# Shaping a nanobody against SepF

The starting nanobody covers a surface of the Frankiaceae cell division protein SepF that runs from the end of a helix, through a loop and across neighboring strands, to a second loop. Every structure and binding effect described here is a computational prediction, with nothing measured in the laboratory.

Target: MSDDASPDEEALVFEVADYGDAHHAITAYRENGVVIVDYRAADEATQRRVADICTGASLARGFSPFRLATGVYFLTTGRFPTRTERQKFRD

Starting nanobody: QVKLEESGGGLVQAGRSLRLSCAASEHTDSIANMGWFRQAPGKERESVAVINGFFGRTSYADSVKGRFTISRDNAKKTLYLQMNSLKPEDTAVYYCAAQRSIYDTELSWGQGTQVTVSS

Co-folded model of the target and the binder:
């Protein structure tokens, strides 16, 4: 299946506070393309688990995620995050 | 941070080819993502091609698919961009970029190399 996501469309942001909610972001990544997972609201242990599942999902697709900030991953289908996407989470 | 230095830019006639190189301070299979960006006069910098360091999977902007090929030589710590069938709209400063690890929030950038395509 060819990747044909729009070059100007911003990735949807999924806020994940509990590990059990991470699958919504992973489902969107699998079905629709690039997503941002914001897990900054989760406690430290949950953040590690969410980061690991996000990393695993990206690696299974042959990519590495981009870290936009501590607790925020960009799950890619090949492209770098845009300047706007990066700036959304800047300190 | 990965240190990056681009080379190979220049003036070239439309329809011709050019190969850019990017020397990195680390082996490319130890770098999570590498790629090329370009910035044309008056435009925002845009991603052109990406290669994953672990798996070597590549991705391209639609405007360059079929004409540009990203590749690497891990032993030489070098990333390449082969640019074929160049068009005037490919005129830009080309930047090498790297995300060293999945934990880094900032990309490392080279200083850029100018590519000018004349008709």
């Amino acid at each position: 299946m060819s990747d044909d996501a729009s070059p100007d469309e911003e990735a949807l942001v999924f806020e994940v506070a509990d590990y059990g909610d991470a699958h919504h972001a992973i489902t969107a990544y699998r079905e629709n393309g690039v997503v941002i997972v914001d897990y900054r609201a989760a406690d430290e242990a949950t953040q590690r688990r969410v980061a690991d599942i996000c990393t695993g999902a990206s690696l299974a697709r042959g990519f590495s995620p981009f870290r936009l900030a501590t607790g925020v991953y960009f799950l890619t289908t090949g492209r770098f995050p845009t300047r706007t996407e990066r700036q959304k989470f800047r300190d | 941070q990965v240190k990056l230095e681009e080379s190979g830019g220049g003036l070239v006639q439309a329809g011709r080819s050019l190969r850019l190189s990017c020397a990195a301070s680390e082996h490319t299979d130890s770098i999570a993502n590498m790629g090329w960006f370009r910035q044309a006069p008056g435009k925002e910098r845009e991603s052109v091609a990406v290669i994953n360091g672990f798996f070597g999977r590549t991705s391209y902007a639609d405007s360059v698919k079929g004409r540009f090929t990203i590749s690497r030589d891990n032993a030489k710590k070098t990333l390449y961009l082969q640019m074929n069938s160049l068009k005037p709209e490919d005129t830009a400063v080309y930047y090498c970029a790297a995300q060293r690890s999945i934990y880094d929030t900032e990309l490392s950038w080279g200083q850029g190399t100018q590519v000018t395509v004349s008709s």

Residues are numbered sequentially along each chain, not by an antibody scheme. The nanobody's CDR2 loop lies against target residues Leu59 to Ser64 and Gly78 to Phe80, CDR1 meets Ser64 and Phe66, and CDR3 follows the strand around Arg67. All mutations are in the nanobody, and each mutant is compared with the parent, the best design so far.

## 1. F55L and L107F

This double mutant ranks lower than the starting design. In the parent, Phe55 of CDR2 rests on target Leu59 and Gly62, and Leu107 of CDR3 on target Phe80. The mutant cannot be placed reliably on SepF, and the effects of losing one ring and adding another cannot be separated.

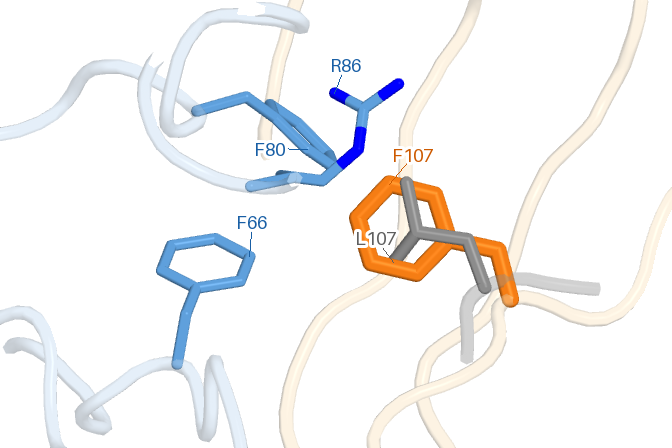
L107F beside target Phe66, Phe80 and Arg86, with the old side chain gray, the new one orange and target residues blue. In every panel, a dashed line is a polar contact in that particular model; the discussion ignores those that don't recur across predictions.

## 2. T105I

T105I is predicted to be beneficial. Thr105 in CDR3 lies against target Arg67 and Ala69, and isoleucine adds Leu68. Elsewhere, nanobody Ser47 meets target Phe80, and nanobody Ser59 forms a hydrogen bond to the target's Gly78 backbone. A larger, nonpolar side chain probably covers this strand better. The mutant becomes the parent.

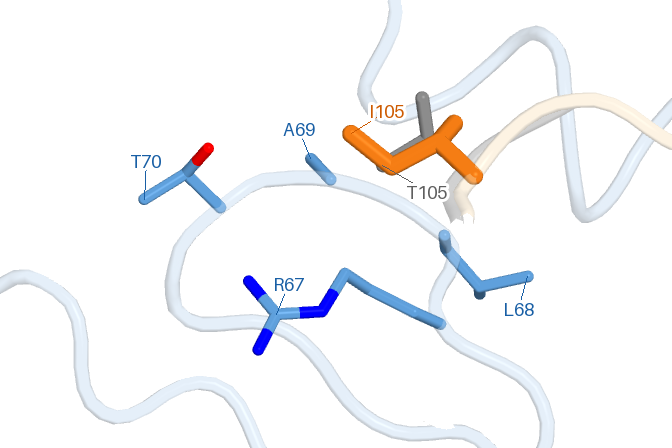
T105I with target Arg67, Leu68, Ala69 and Thr70.

## 3. Y103F

Predicted binding is essentially unchanged by Y103F. Both residues bond to target Arg67 through the CDR3 backbone, which suggests that the tyrosine hydroxyl contributes little. The parent keeps Tyr103.

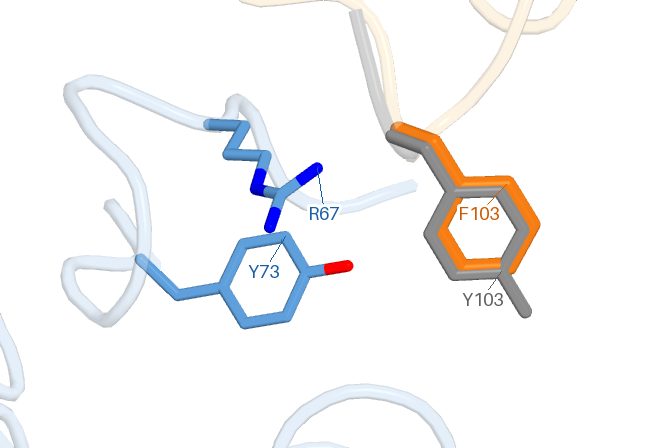
Y103F with target Arg67 and Tyr73.

## 4. R57M

R57M is predicted to be neutral. Arg57 in CDR2 donates a hydrogen bond to the backbone of target Arg61 and leans on Phe63. Methionine gives up the bond but lies against Gly62 and Phe63, so packing may compensate. Arginine is retained.

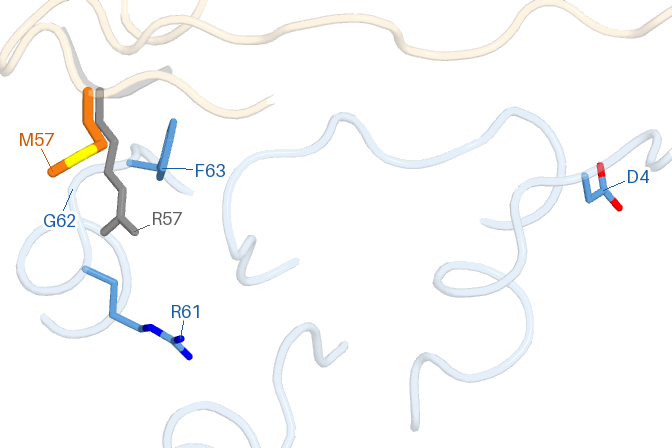
R57M with target Arg61, Gly62 and Phe63.

## 5. F54H

The F54H mutant ranks about level with the parent and is not kept. Phe54 in CDR2 only grazes target Leu59 and Ser64, and histidine brushes Ser64 alone. Such light contact may explain why a more polar ring is tolerated.

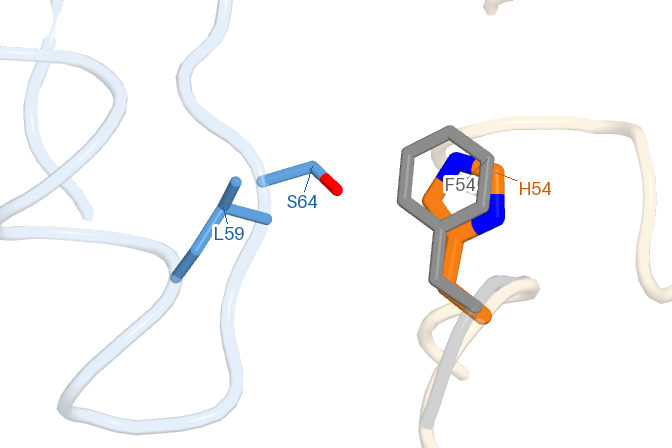
F54H with target Leu59 and Ser64.

## 6. N52R

N52R brings a large predicted loss. Asn52 in CDR2 sits against target Phe63 and hydrogen-bonds to Ser64, whereas the mutant has no dependable binding pose. Arginine is probably too long for a site that suits a short amide.

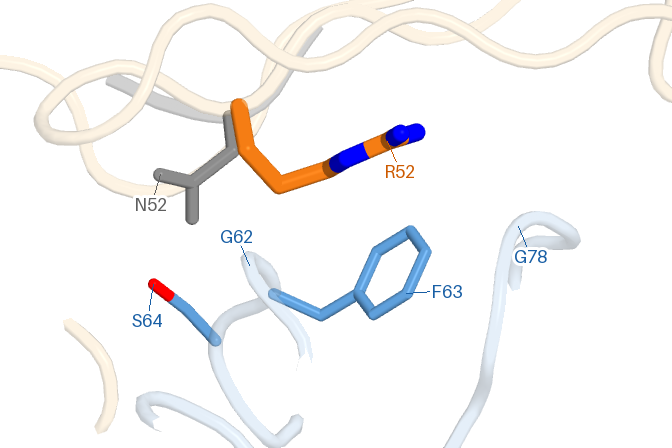
N52R with target Gly62, Phe63, Ser64 and Gly78.

## 7. Q99G

Q99G is predicted to be deleterious. Gln99 in CDR3 bonds to the backbone of target Pro65 and rests on Phe66, while glycine makes no stable contact. The contacts gained by nanobody Ser47 and Ser59 also disappear. Removing the side chain likely sacrifices packing and loosens the loop.

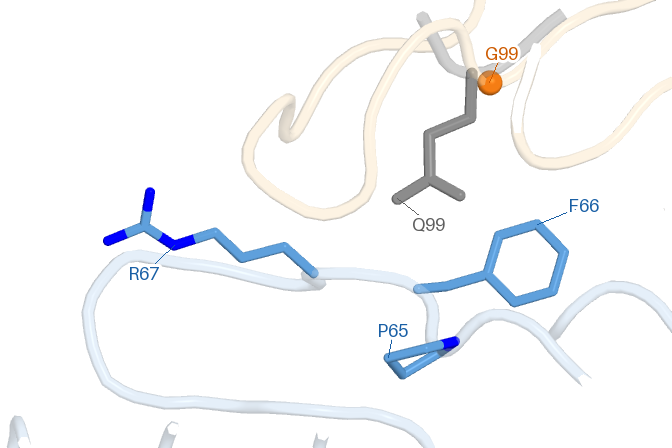
Q99G with target Pro65, Phe66 and Arg67.

## 8. S59P and Y103F

Together, S59P and Y103F rank far lower. The parent's Ser59 in CDR2 bonds to the backbone of target Gly78, and its Tyr103 to target Arg67, but the mutant's placement is uncertain. Since Y103F alone is neutral, proline is the likely cause: it cannot donate a hydrogen bond and may distort the backbone.

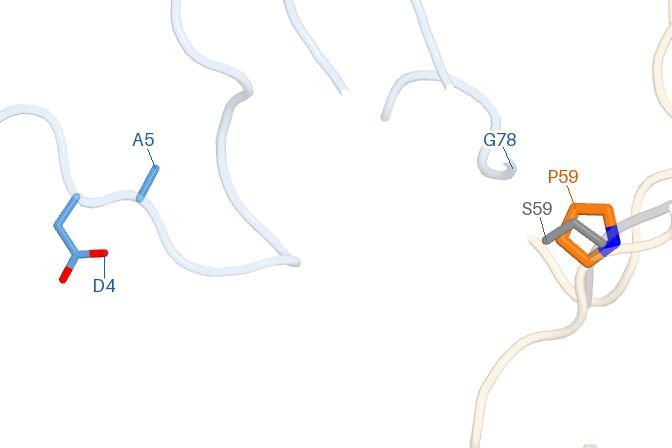
S59P with target Asp4, Ala5 and Gly78.

## 9. N52Y

Predicted binding is sharply reduced by N52Y. Tyrosine keeps contact with target Phe63 and reaches Phe66, Thr76 and the Arg79 backbone, but loses asparagine's bond to Ser64. Meanwhile, CDR3 loses the bonds from Gln99 to target Pro65 and from Ile102 to target Tyr73. A bulky residue here appears to gain its own contacts by displacing others.

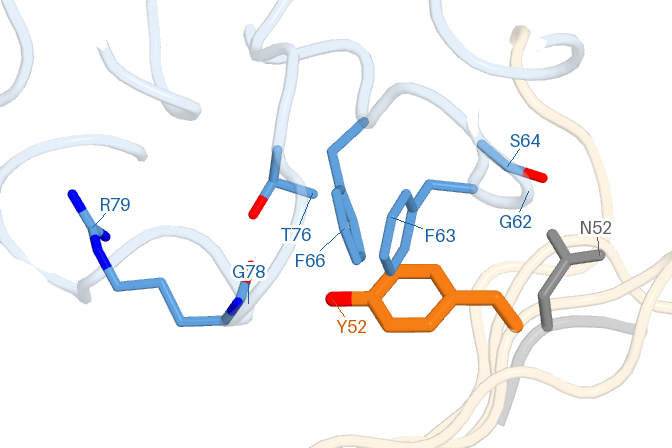
N52Y with target Phe63, Ser64, Phe66, Thr76 and Arg79.

## 10. Y103F and I105T

The combination of Y103F and I105T ranks lower. Phe103 preserves the backbone bond to target Arg67. Thr105 still touches target Arg67 to Ala69 and adds a backbone bond to Arg86, while nanobody Ser59 loses its bond to target Gly78. With Y103F neutral alone, the result points again to a preference for nonpolar isoleucine.

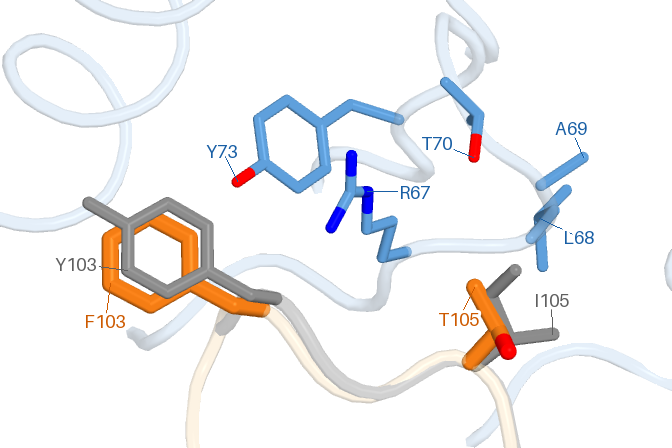
I105T and Y103F with target Arg67, Leu68, Ala69 and Tyr73.

## 11. M34L and Q99N

Pairing M34L with Q99N gives a predicted gain. Residue 34 in CDR1 only skims target Phe80, before and after. The shorter Asn99 stays on target Phe66 without the bond to Pro65. Nanobody Ser47 and Ser59 lose their added contacts, but the Ala32 backbone now bonds to target Ser64, and nanobody Asn33 and Leu107 reach target Phe80 and Phe66, respectively. The nanobody seems to settle differently, though neither mutation can be credited alone. Both pass into the new parent.

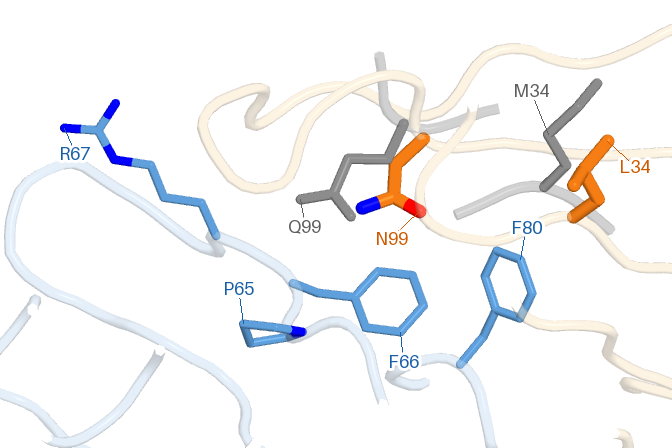
Q99N and M34L with target Pro65, Phe66, Arg67 and Phe80.

## 12. F55K

F55K is predicted to be strongly deleterious. Where phenylalanine covers target Leu59 and Gly62, lysine scarcely reaches Gly62, and nanobody Ala32 loses its bond to target Ser64. A flexible, charged chain is probably a poor match for this nonpolar patch.

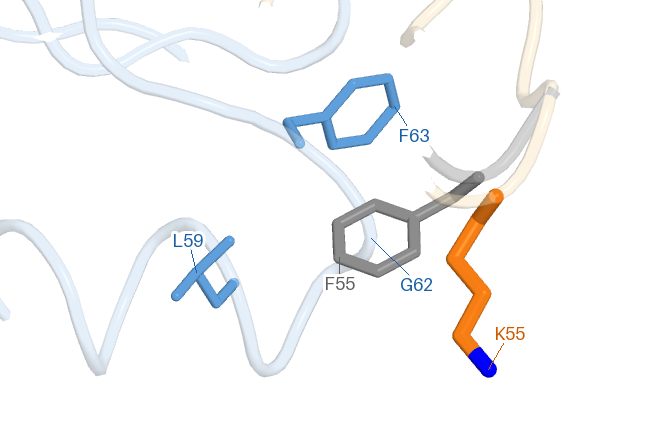
F55K with target Leu59, Gly62 and Phe63.

## 13. A32G

With A32G, predicted binding is reduced. The CDR1 backbone bond to target Ser64 fades to a marginal contact, and neighboring Asn33 trades packing on target Phe80 for Ser64. Although the bond needs no side chain, alanine may hold the backbone in position better than flexible glycine.

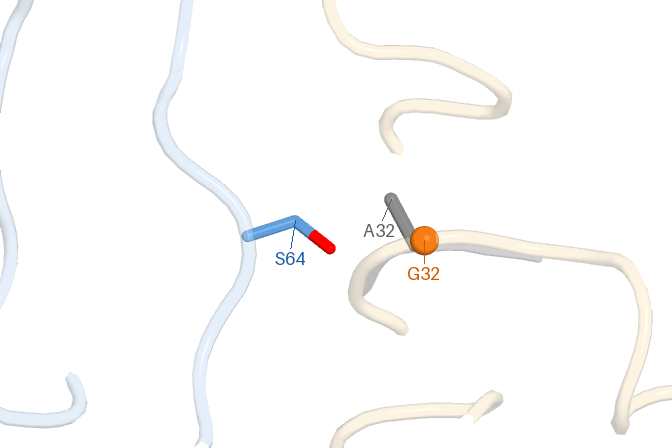
A32G with target Ser64.

## 14. I102W

I102W ranks far below the parent. Ile102 in CDR3 lies on target Ser64 and Pro65 and makes a backbone bond to Tyr73. Tryptophan extends the packing to Thr55 and Leu59, but the Tyr73 bond is lost, as is that between nanobody Ala32 and target Ser64. The large ring probably pushes the loops out of position.

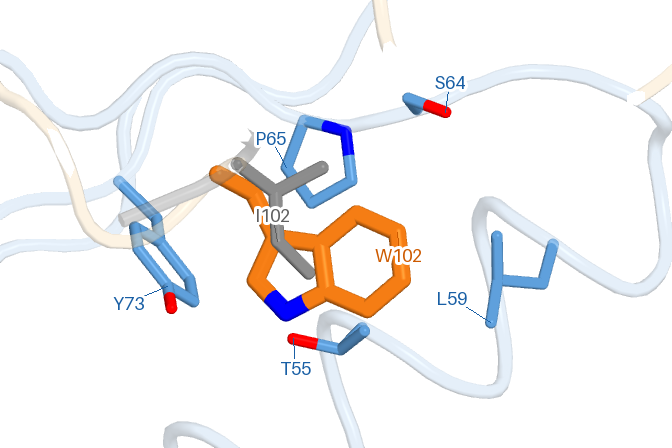
I102W with target Thr55, Leu59, Ser64, Pro65 and Tyr73.

## 15. V50T

V50T improves predicted binding. Val50 in CDR2 rests on target Gly78, Arg79 and Phe80. Threonine, similar in shape, keeps the Phe80 contact and bonds to the Gly78 backbone, while nanobody Phe55 gains contact with target Phe63. The hydroxyl plausibly satisfies a backbone group that valine can only cover. This mutant is now the parent.

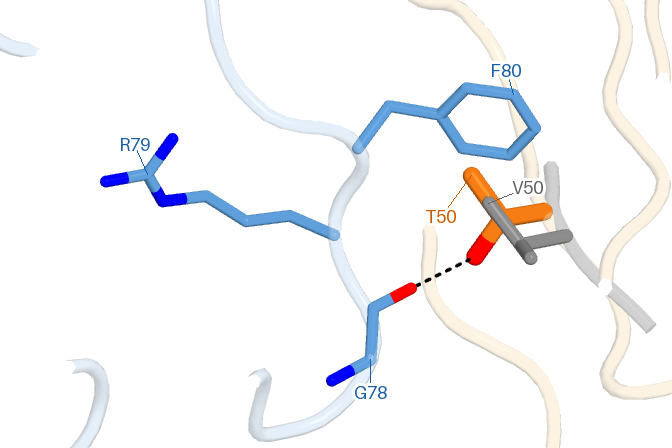
V50T with target Gly78, Arg79 and Phe80.

## 16. F55R

The F55R mutant shows a predicted loss. Phenylalanine now spans target Leu59, Gly62 and Phe63, whereas arginine makes only a glancing contact with Gly62. As with lysine, a charged chain seems unable to replace the ring's packing.

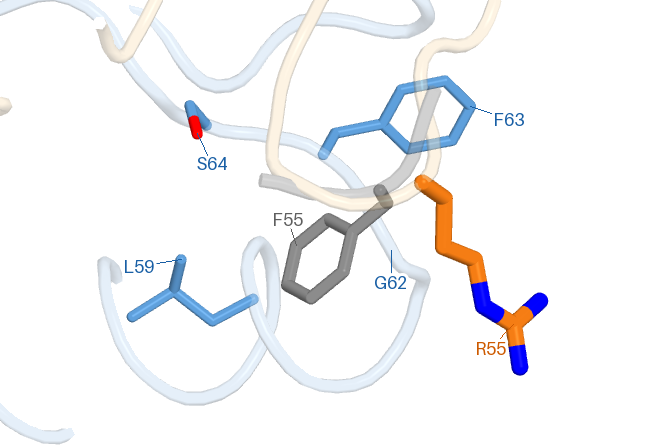
F55R with target Leu59, Gly62, Phe63 and Ser64.

## 17. N99M

N99M ranks lower. Methionine, like asparagine, lies on target Phe66, although nanobody Phe55 slips off target Phe63. The contacts offer no clear explanation.

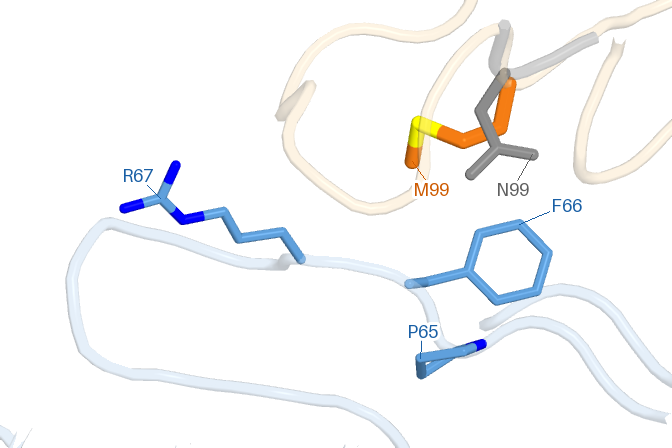
N99M with target Pro65, Phe66 and Arg67.

## 18. F55I

F55I is predicted to be deleterious. Isoleucine retains contact with target Gly62 but not Leu59 or Phe63, and nanobody Ala32 loses its bond to target Ser64. Hydrophobicity alone appears insufficient, and the breadth of a flat ring probably matters.

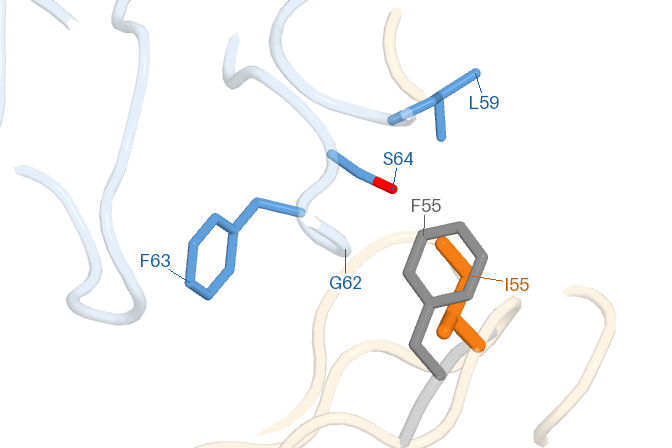
F55I with target Leu59, Gly62, Phe63 and Ser64.

## What SepF asks of a binder

The best design carries M34L, V50T, Q99N and T105I. It ranks far higher than the start, and its interface is modelled with confidence.

Final nanobody: QVKLEESGGGLVQAGRSLRLSCAASEHTDSIANLGWFRQAPGKERESVATINGFFGRTSYADSVKGRFTISRDNAKKTLYLQMNSLKPEDTAVYYCAANRSIYDIELSWGQGTQVTVSS

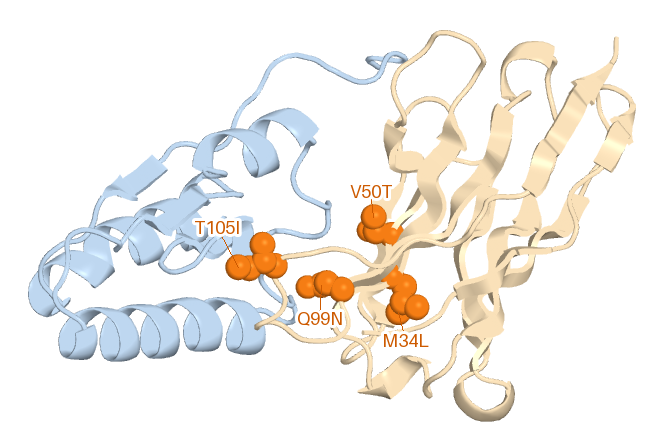
The final complex, with SepF pale blue, the nanobody pale orange and side chains that differ from the start as orange spheres.

The predictions favor nonpolar side chains at three nanobody positions: phenylalanine at 55 over target Leu59, Gly62 and Phe63, isoleucine at 102 on target Pro65, and isoleucine at 105 along target Arg67 and Ala69. They favor compact residues for hydrogen bonding, with Thr50 facing target Gly78, and Asn52 and the Ala32 backbone facing target Ser64. Nanobody Asn99, introduced together with Leu34, rests on target Phe66, while nanobody Asn33, Phe37 and Leu107 gather around target Phe80.

Nanobody positions 54, 57 and 103 each tolerate the one substitution tried. The predictions disfavor bulk at 52 and 102, charged or smaller aliphatic residues at 55, glycine at 32 and 99, methionine at 99, and probably proline at 59. Extra contacts are a poor trade in these models when they cost existing hydrogen bonds along the CDR3 loop.